# Fitting a helical minibinder to a phage terminase small subunit

This site on the phage terminase small subunit from Cupriavidus posed a problem of mixed chemistry. Aromatic and aliphatic side chains lay among amides, an arginine and a pair of acids, so a binder had to cover the greasy patches without stranding the polar groups between them.

Target sequence: MAAPKKKRNKAYRPRDVRTNIAALLFESDQPLSQSDRATILGAAHWSVQALARGAATRDDWHTIVNALNASQVLCEKAGNREVGLAVVYAAQNAMINVGERCKALGALRLGVGDLPKINEAMALYEDLLATVTKRQHAAALIEADRRIRAGNVVRLKKEGTRRMPAAGLAEDRAAA

Starting minibinder, 63 residues: DLEALLEAYDIALREYYKKIEEFAEKGESGDPAVIEEFKQLQENFRRFIKAFSEAYEELLKKQ

Predicted complex (target, then binder):
């Protein structure tokens, strides 16, 4: 049970997944390995479990939403996208509800109907990861990050949790 | 109850990771038997997740 605590400095410095994106862009067109896919998907499921327990952090919320946003990008490039996007959108809306409850209640909480939608999207993400190369996955993560900064996907922010049209490119520079 | 259900999820996640690591050393050879074991592992995990979600929703609705 203590494995996550042994491996990470979660309280001091969150795992900065973005420092590895440039390295992934130089990967060949090789498929993601079984181990890579399990690691990516497991991180999302650990965050879903934290959310179901009522102990999710902001990082957990972002881990789930980033997976959903990456799934959206991957589905948009797939040939049979309509069904996949409906699954992703339902899960994104569930995560919007979670964000709204955080504003209202002070905690990230699942409501009725949220978890099945999120888990259906996690199964879709697993399927998508089995079909893409390392380069394709890295590109989807980069595009999802760009959309978050532009306000075109779900993000947790002060004035509301909803998708917004792109505004400008500069307002979400990493100035914490 | 909810605590027992959440513990089952945690256990299932740890077992999934452990089995994936065990198959990572064997699975990239392309051996059909190993690939089939991996598909079965994934299907079992998905069935568990679906059942967990349904049970969690039932508990949540009773509140």
């Amino acid at each position: 049970m203590a494995a996550p605590k042994k491996k990470r400095n979660k309280a001091y410095r969150p795992r900065d997944v973005r420092t590895n994106i440039a390295a992934l862009l130089f990967e060949s067109d090789q498929p993601l390995s079984q181990s890579d896919r399990a690691t990516i998907l497991g991180a999302a499921h650990w965050s879903v479990q934290a959310l179901a327990r009522g102990a999710a952090t902001r990082d957990d919320w972002h881990t789930i939403v980033n997976a959903l946003n990456a799934s959206q990008v991957l589905c948009e490039k797939a040939g049979n996208r309509e069904v996949g996007l409906a699954v992703v959108y339902a899960a994104q809306n569930a995560m919007i509800n979670v964000g709204e409850r955080c504003k209202a209640l002070g905690a990230l909480r699942l409501g009725v109907g949220d978890l099945p939608k999120i888990n259906e999207a996690m199964a879709l993400y697993e399927d998508l990861l089995a079909t893409v190369t390392k380069r394709q996955h890295a590109a989807a993560l980069i595009e999802a990050d760009r959309r978050i900064r532009a306000g075109n996907v779900v993000r947790l922010k002060k004035e509301g949790t909803r998708r917004m049209p792109a505004a400008g490119l500069a307002e979400d520079r990493a100035a914490a | 109850d909810l605590e027992a259900l959440l513990e089952a999820y945690d256990i299932a996640l740890r077992e999934y990771y452990k089995k994936i690591e065990e198959f990572a050393e064997k699975g990239e050879s392309g051996d059909p038997a190993v690939i089939e074991e991996f598909k079965q592992l994934q299907e079992n995990f998905r069935r568990f997740i679906k059942a967990f979600s349904e049970a969690y929703e039932e508990l949540l609705k009773k509140q």

The binder's first helix ran along the target helix spanning Q34 to R53, while its second lay mainly against the target's loop and helix from L110 to D127. All structures here were modeled, and the effects on binding are estimates untested by experiment. Each variant was made from the parent, meaning the best design up to that point.

## 1. E28Y

E28Y against the parent: the predicted binding advantage went to the parent. Binder E28, on helix 1, had hydrogen-bonded to the backbone of target Q34. The tyrosine variant could not be placed reliably, so loss of that bond was only a plausible explanation.

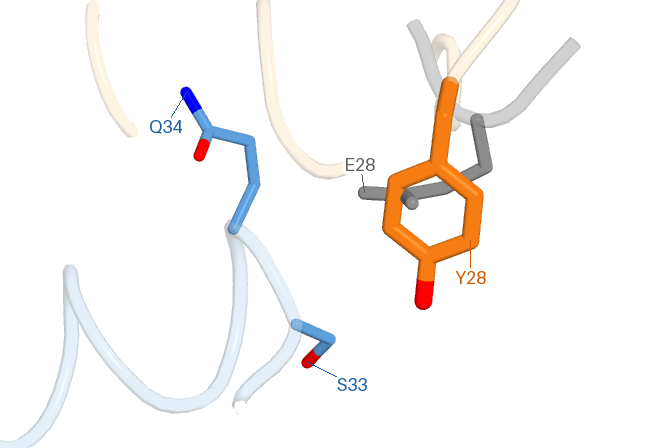
E28Y near target S33 and Q34, with the old side chain in gray, the new one in orange and target residues in blue. Throughout, dashed lines are the polar contacts of just the one model drawn; the text counts only contacts that most of the models share.

## 2. L6Y+E28M+Q42Y

According to the model, L6Y+E28M+Q42Y likely diminished binding severely. In the parent, L6 rested on target A52 and R53, E28 bonded to the target's Q34 backbone, and Q42 bonded to target E126. Adding two rings while altering two polar partners may have spoiled the fit, but no dependable structure showed how.

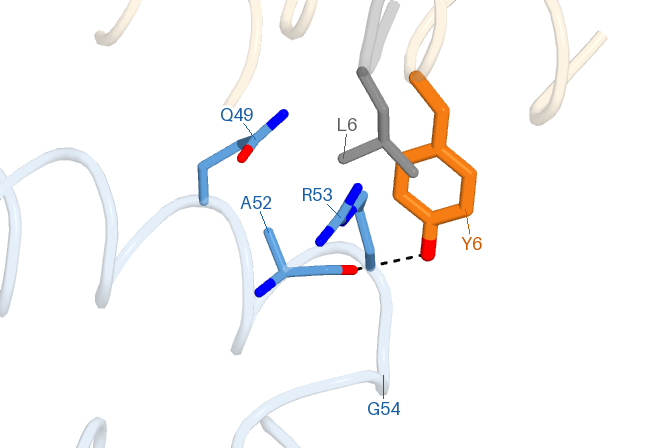
L6Y beside target Q49, A52 and R53.

## 3. L13F+I49V+E57Y

With the parent as baseline, L13F+I49V+E57Y sharply lowered predicted affinity. Binder L13 had lain against target H45 and W46, and binder I49 against target N119. Binder E57 had covered target V112 and P116 while bonding to the G113 backbone. The new arrangement was uncertain; crowding by either ring or the shorter reach of valine could have contributed.

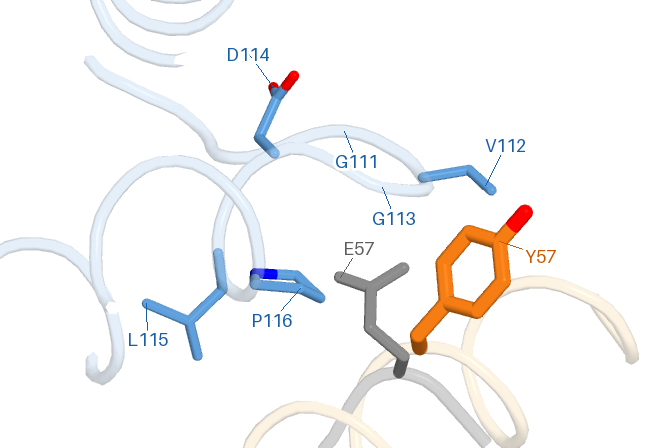
E57Y and the target segment from G111 to P116.

## 4. Y9H+L13Y

Comparing Y9H+L13Y with the parent, computed binding favored the parent. Binder Y9 and L13, a helical turn apart, had together covered target Q49, H45 and W46. Both variants with a ring at binder position 13 had now lost, hinting at limited room there, though neither isolated that mutation or gave a trustworthy pose.

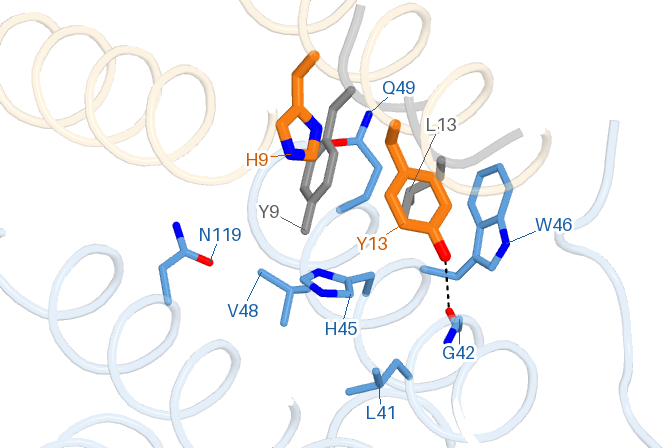
Y9H+L13Y facing target H45, W46 and Q49.

## 5. L6D+D10G+S53F

The model suggested that L6D+D10G+S53F greatly weakened binding. Binder L6 had touched target A52 and R53, binder D10 had met target W46, and the small binder S53 had sat against target P116 while bonding to N119. No clear binding mode emerged. Glycine tends to destabilize helices, aspartate gives up leucine's nonpolar surface, and phenylalanine cannot reproduce serine's hydrogen bond, so each was suspect.

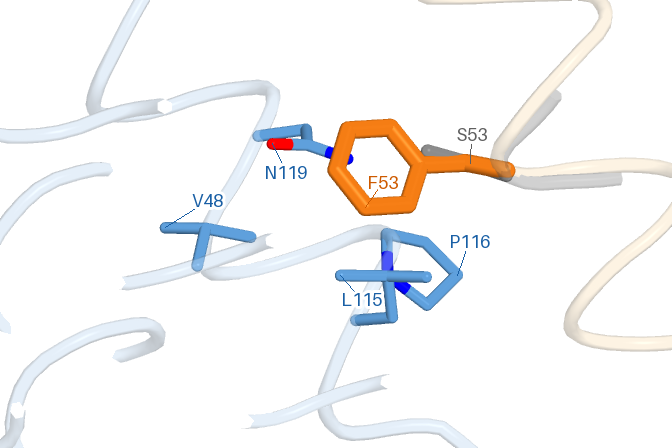
S53F laid onto the parent's pose, near target L115, P116 and N119.

## 6. Y9S+F45Y

Relative to the parent, Y9S+F45Y reduced expected affinity. The binder's Y9 and F45 rings had leaned on target Q49 and H45, respectively. Serine offers much less surface, and the added tyrosine hydroxyl may have lacked a partner, but the complex was too uncertain to confirm either idea.

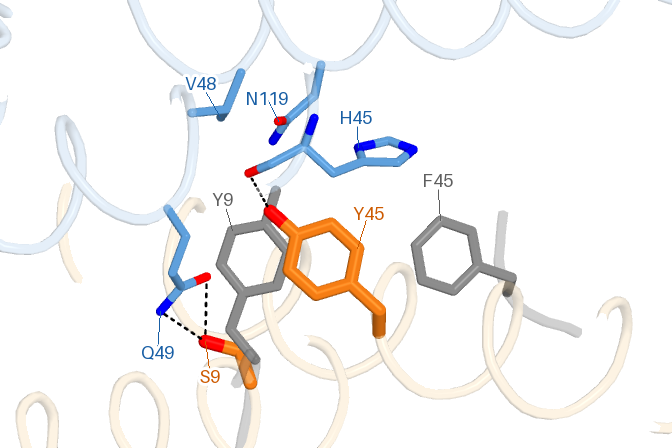
Y9S+F45Y with target H45, V48, Q49 and N119.

## 7. D10S+F45H

D10S+F45H against the parent: a large predicted advantage to the parent. The mutations altered the binder's contacts with two adjacent target rings, W46 at binder position 10 and H45 at binder position 45. What replaced those contacts was unresolved. A more polar ring at binder position 45 had again accompanied a loss, consistent with a preference for phenylalanine without establishing one.

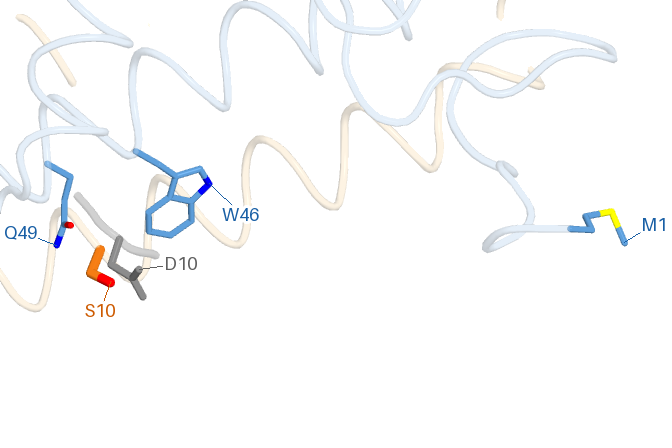
D10S near target M1, W46 and Q49.

## 8. F38G+Y56E+K61R

By the model's account, F38G+Y56E+K61R likely cost a great deal of binding. Binder Y56 had nestled among target A52, L110 and L115 and bonded to the A52 backbone. Binder F38 and K61 had touched target Q34 and V112, respectively. The variant found no convincing orientation. A carboxylate in that nonpolar niche seemed a poor match, although glycine could also have loosened helix 2.

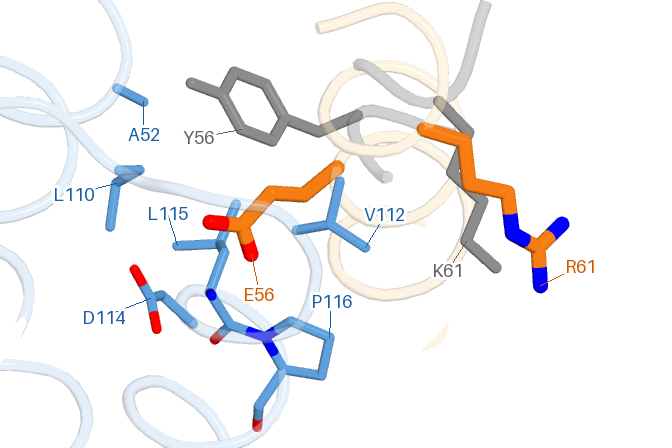
Y56E+K61R laid onto the parent's pose, with target A52, L110, V112 and L115.

## 9. E28Q+R46D

Taking the parent as reference, E28Q+R46D lowered computed affinity. Binder R46 had lain over target A123 and formed salt bridges with E126 and D127. Aspartate would be expected to repel those acids, whereas glutamine at binder position 28 could in principle still bond to the target's Q34 backbone. Charge reversal was therefore the likelier cause, though no reliable geometry supported it.

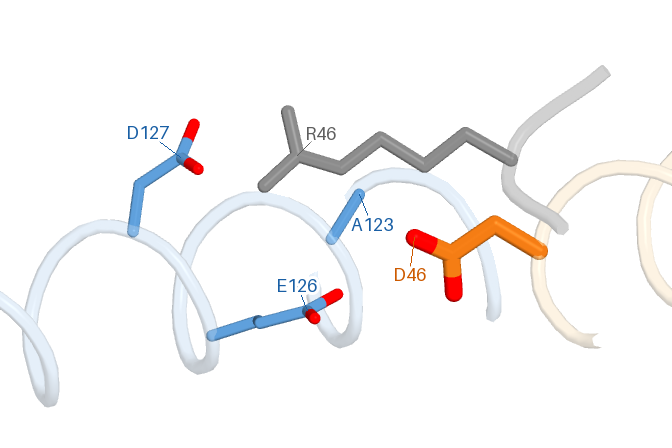
R46D opposite target A123, E126 and D127.

## 10. Y9F+E28Y

Between Y9F+E28Y and the parent, modeled binding favored the parent. Y9F removed the hydroxyl from the ring beside target Q49, and E28Y again replaced the partner of the target's Q34 backbone. The new contacts were unclear, and since E28Y had already lost alone, this said little about the hydroxyl.

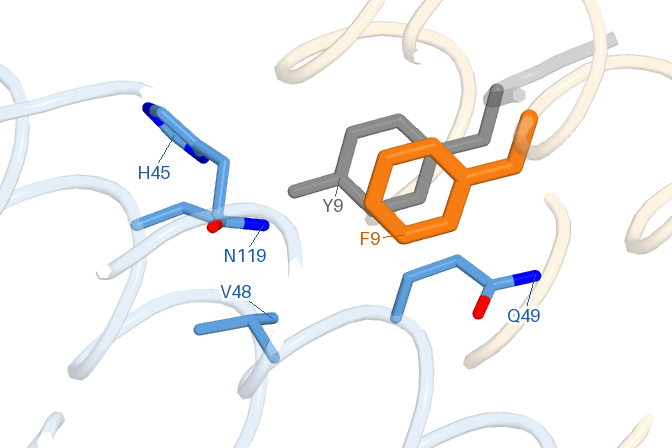
Y9F beside target H45, V48 and Q49.

## 11. R14I+E57D+L60F

The prediction for R14I+E57D+L60F was weaker binding. Binder R14 had flanked target W46, while binder E57 and L60 had lain along the target's G111 to G113 loop. Aspartate might have fallen short of the G113 backbone, and the other mutations reshaped packing surfaces. With no well-defined complex, these possibilities stayed open, and the starting design remained the parent.

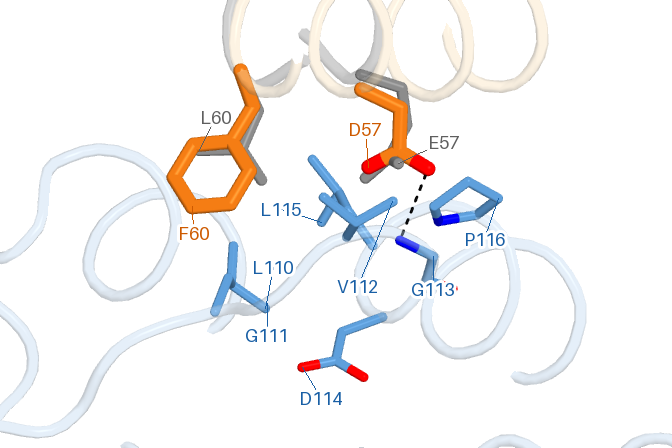
E57D+L60F along target residues L110 to P116.

## 12. D10E+L13I

With the parent as baseline, D10E+L13I greatly raised predicted affinity. Binder E10 kept the contact with target W46 and added a salt bridge to R53, presumably because its extra methylene brought the carboxylate within reach. Binder I13 retained target H45 and W46 and also met Q49.

Elsewhere, the backbone of binder L6 gained a hydrogen bond to target Q49, and binder I20 reached target Q34. The salt bridge was an attractive explanation, but the two mutations were not tested separately. Both were carried forward in the new parent.

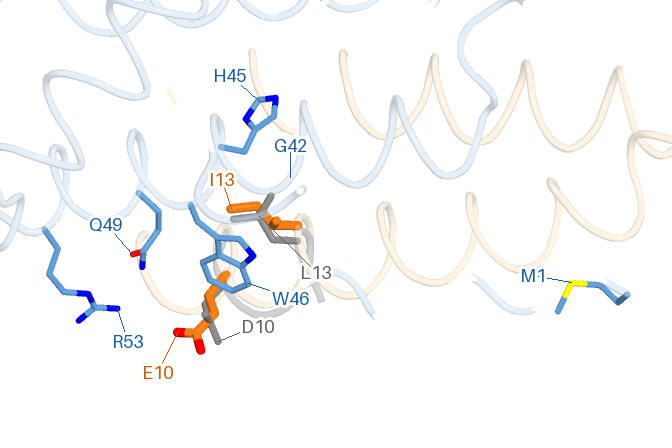
D10E+L13I with target H45, W46, Q49 and R53.

## 13. Y16S+F52W+E57S

Y16S+F52W+E57S against the new parent: predicted binding heavily favored the parent. Binder Y16 had bonded to target E126, binder E57 to the target's G113 backbone, and binder F52 had rested on target L115. The serines were probably too short to preserve those bonds, and tryptophan may have been too bulky, although the variant's placement remained doubtful.

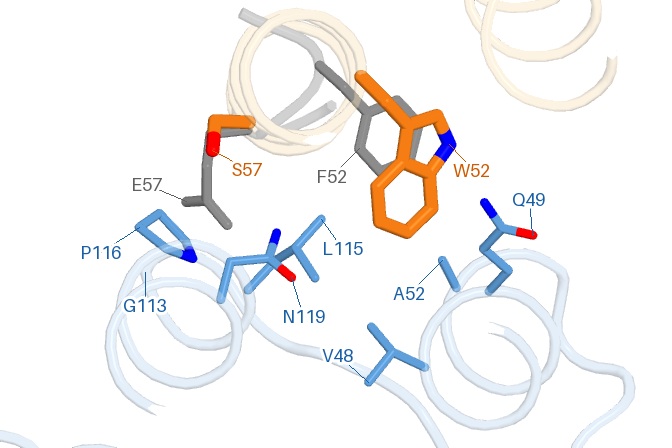
F52W+E57S near target A52, G113, L115 and P116.

## 14. R46Y

Judging from the model, R46Y likely diminished binding drastically. The parent's R46 paired with target E126 and D127, lay against A123 and bonded to that residue's backbone. Changing it alone left the binder without a credible docking position. Together with the earlier loss involving R46D, this suggested that the acidic patch needed a long, positively charged partner.

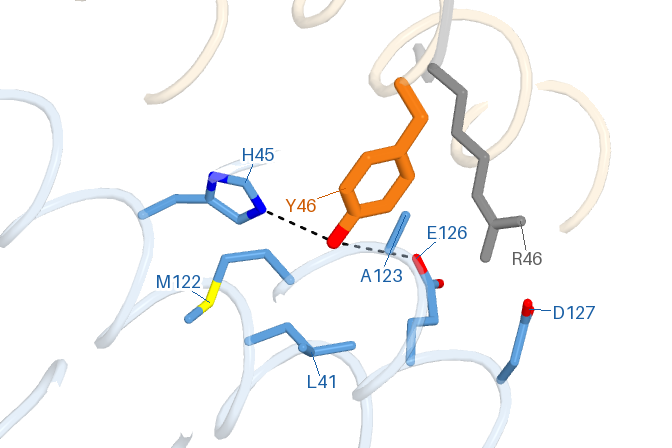
R46Y facing target A123, E126 and D127.

## 15. Y9H

Relative to the parent, Y9H raised expected affinity. In this parent, Y9 bonded to target H45 and touched V48 and Q49. Histidine instead concentrated on target Q49, both lying against it and hydrogen-bonding to it, while binder I13 lost its own contact there. The smaller polar ring may have suited that amide better.

Y9H was kept. Its earlier loss alongside L13Y now pointed toward that companion mutation, although the background had also changed.

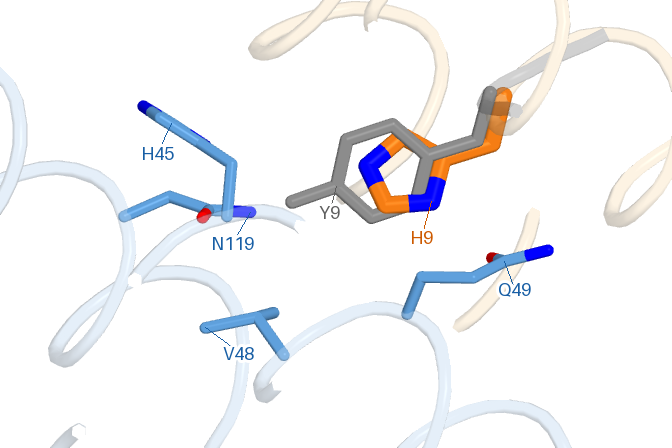
Y9H with target H45, V48, Q49 and N119.

## 16. I13L+G27A+F38I

I13L+G27A+F38I against the parent: the computed binding advantage went to the variant, and all three mutations were kept. Binder L13 touched target H45 and W46 as isoleucine had, binder I38 still met target Q34, and binder A27, like the glycine, made no persistent target contact. Binder I20 lost its contact with target A38.

These contacts did not explain the gain. Alanine may have steadied helix 1, but its effect was not isolated. The return to leucine did suggest that isoleucine had been dispensable in the earlier improvement.

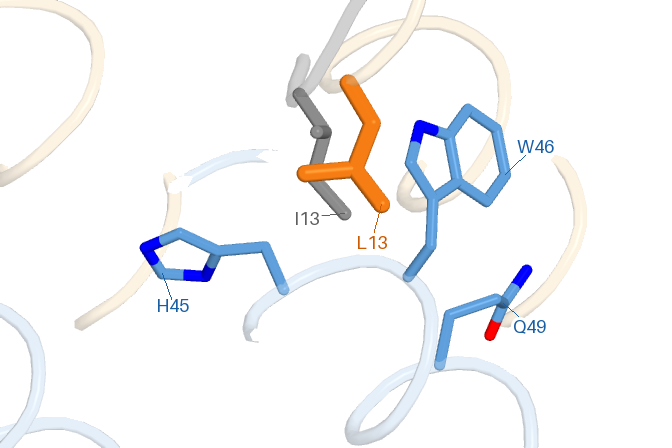
I13L beside target H45, W46 and Q49.

## The final design

The last variant was the best overall, with far stronger predicted binding than the starting design and a confidently modeled interface. Its net mutations were Y9H+D10E+G27A+F38I.

Final sequence: DLEALLEAHEIALREYYKKIEEFAEKAESGDPAVIEEIKQLQENFRRFIKAFSEAYEELLKKQ

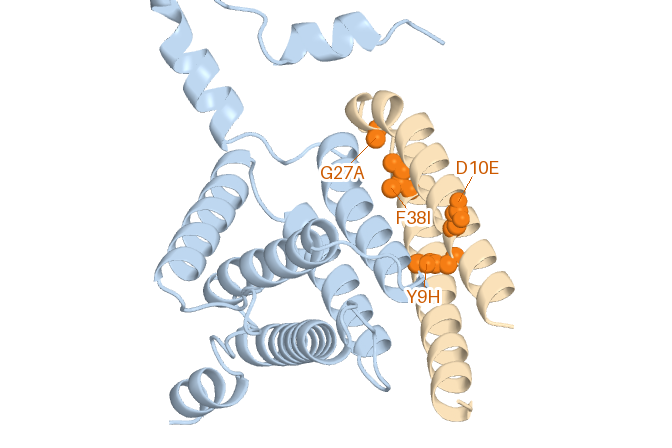
The whole final complex, with the target in pale blue, the binder in pale orange and side chains that differ from the start as orange spheres.

## What this target wanted

The predictions favored complementary charges with enough reach: binder R46 against target E126 and D127, and binder E10 against target R53. Arginine had the more direct support, since replacing it alone caused a large predicted loss. On helix 1, they also favored histidine at binder position 9 for target Q49, and aliphatic leucine or isoleucine at binder position 13 against target H45 and W46.

Much of the remaining modeled interface was retained from the start, so its individual preferences were less certain. Aromatic binder residues Y17 and F45 met target H45, while binder F52 and Y56 covered target L115. Binder Y16 and Q42 supplied hydrogen bonds to target E126, the small binder S53 bonded to target N119, and the longer binder E57 reached the target's G113 backbone.

The predictions argued against giving up the charge at binder position 46 and against tyrosine at binder position 28, even though E28 was not among the final contacts. More tentatively, because these mutations came in combinations, they disfavored rings at binder positions 13 and 53, more polar rings at 45, an acid at 56, shorter or aromatic replacements at 57, and new glycines within the helices.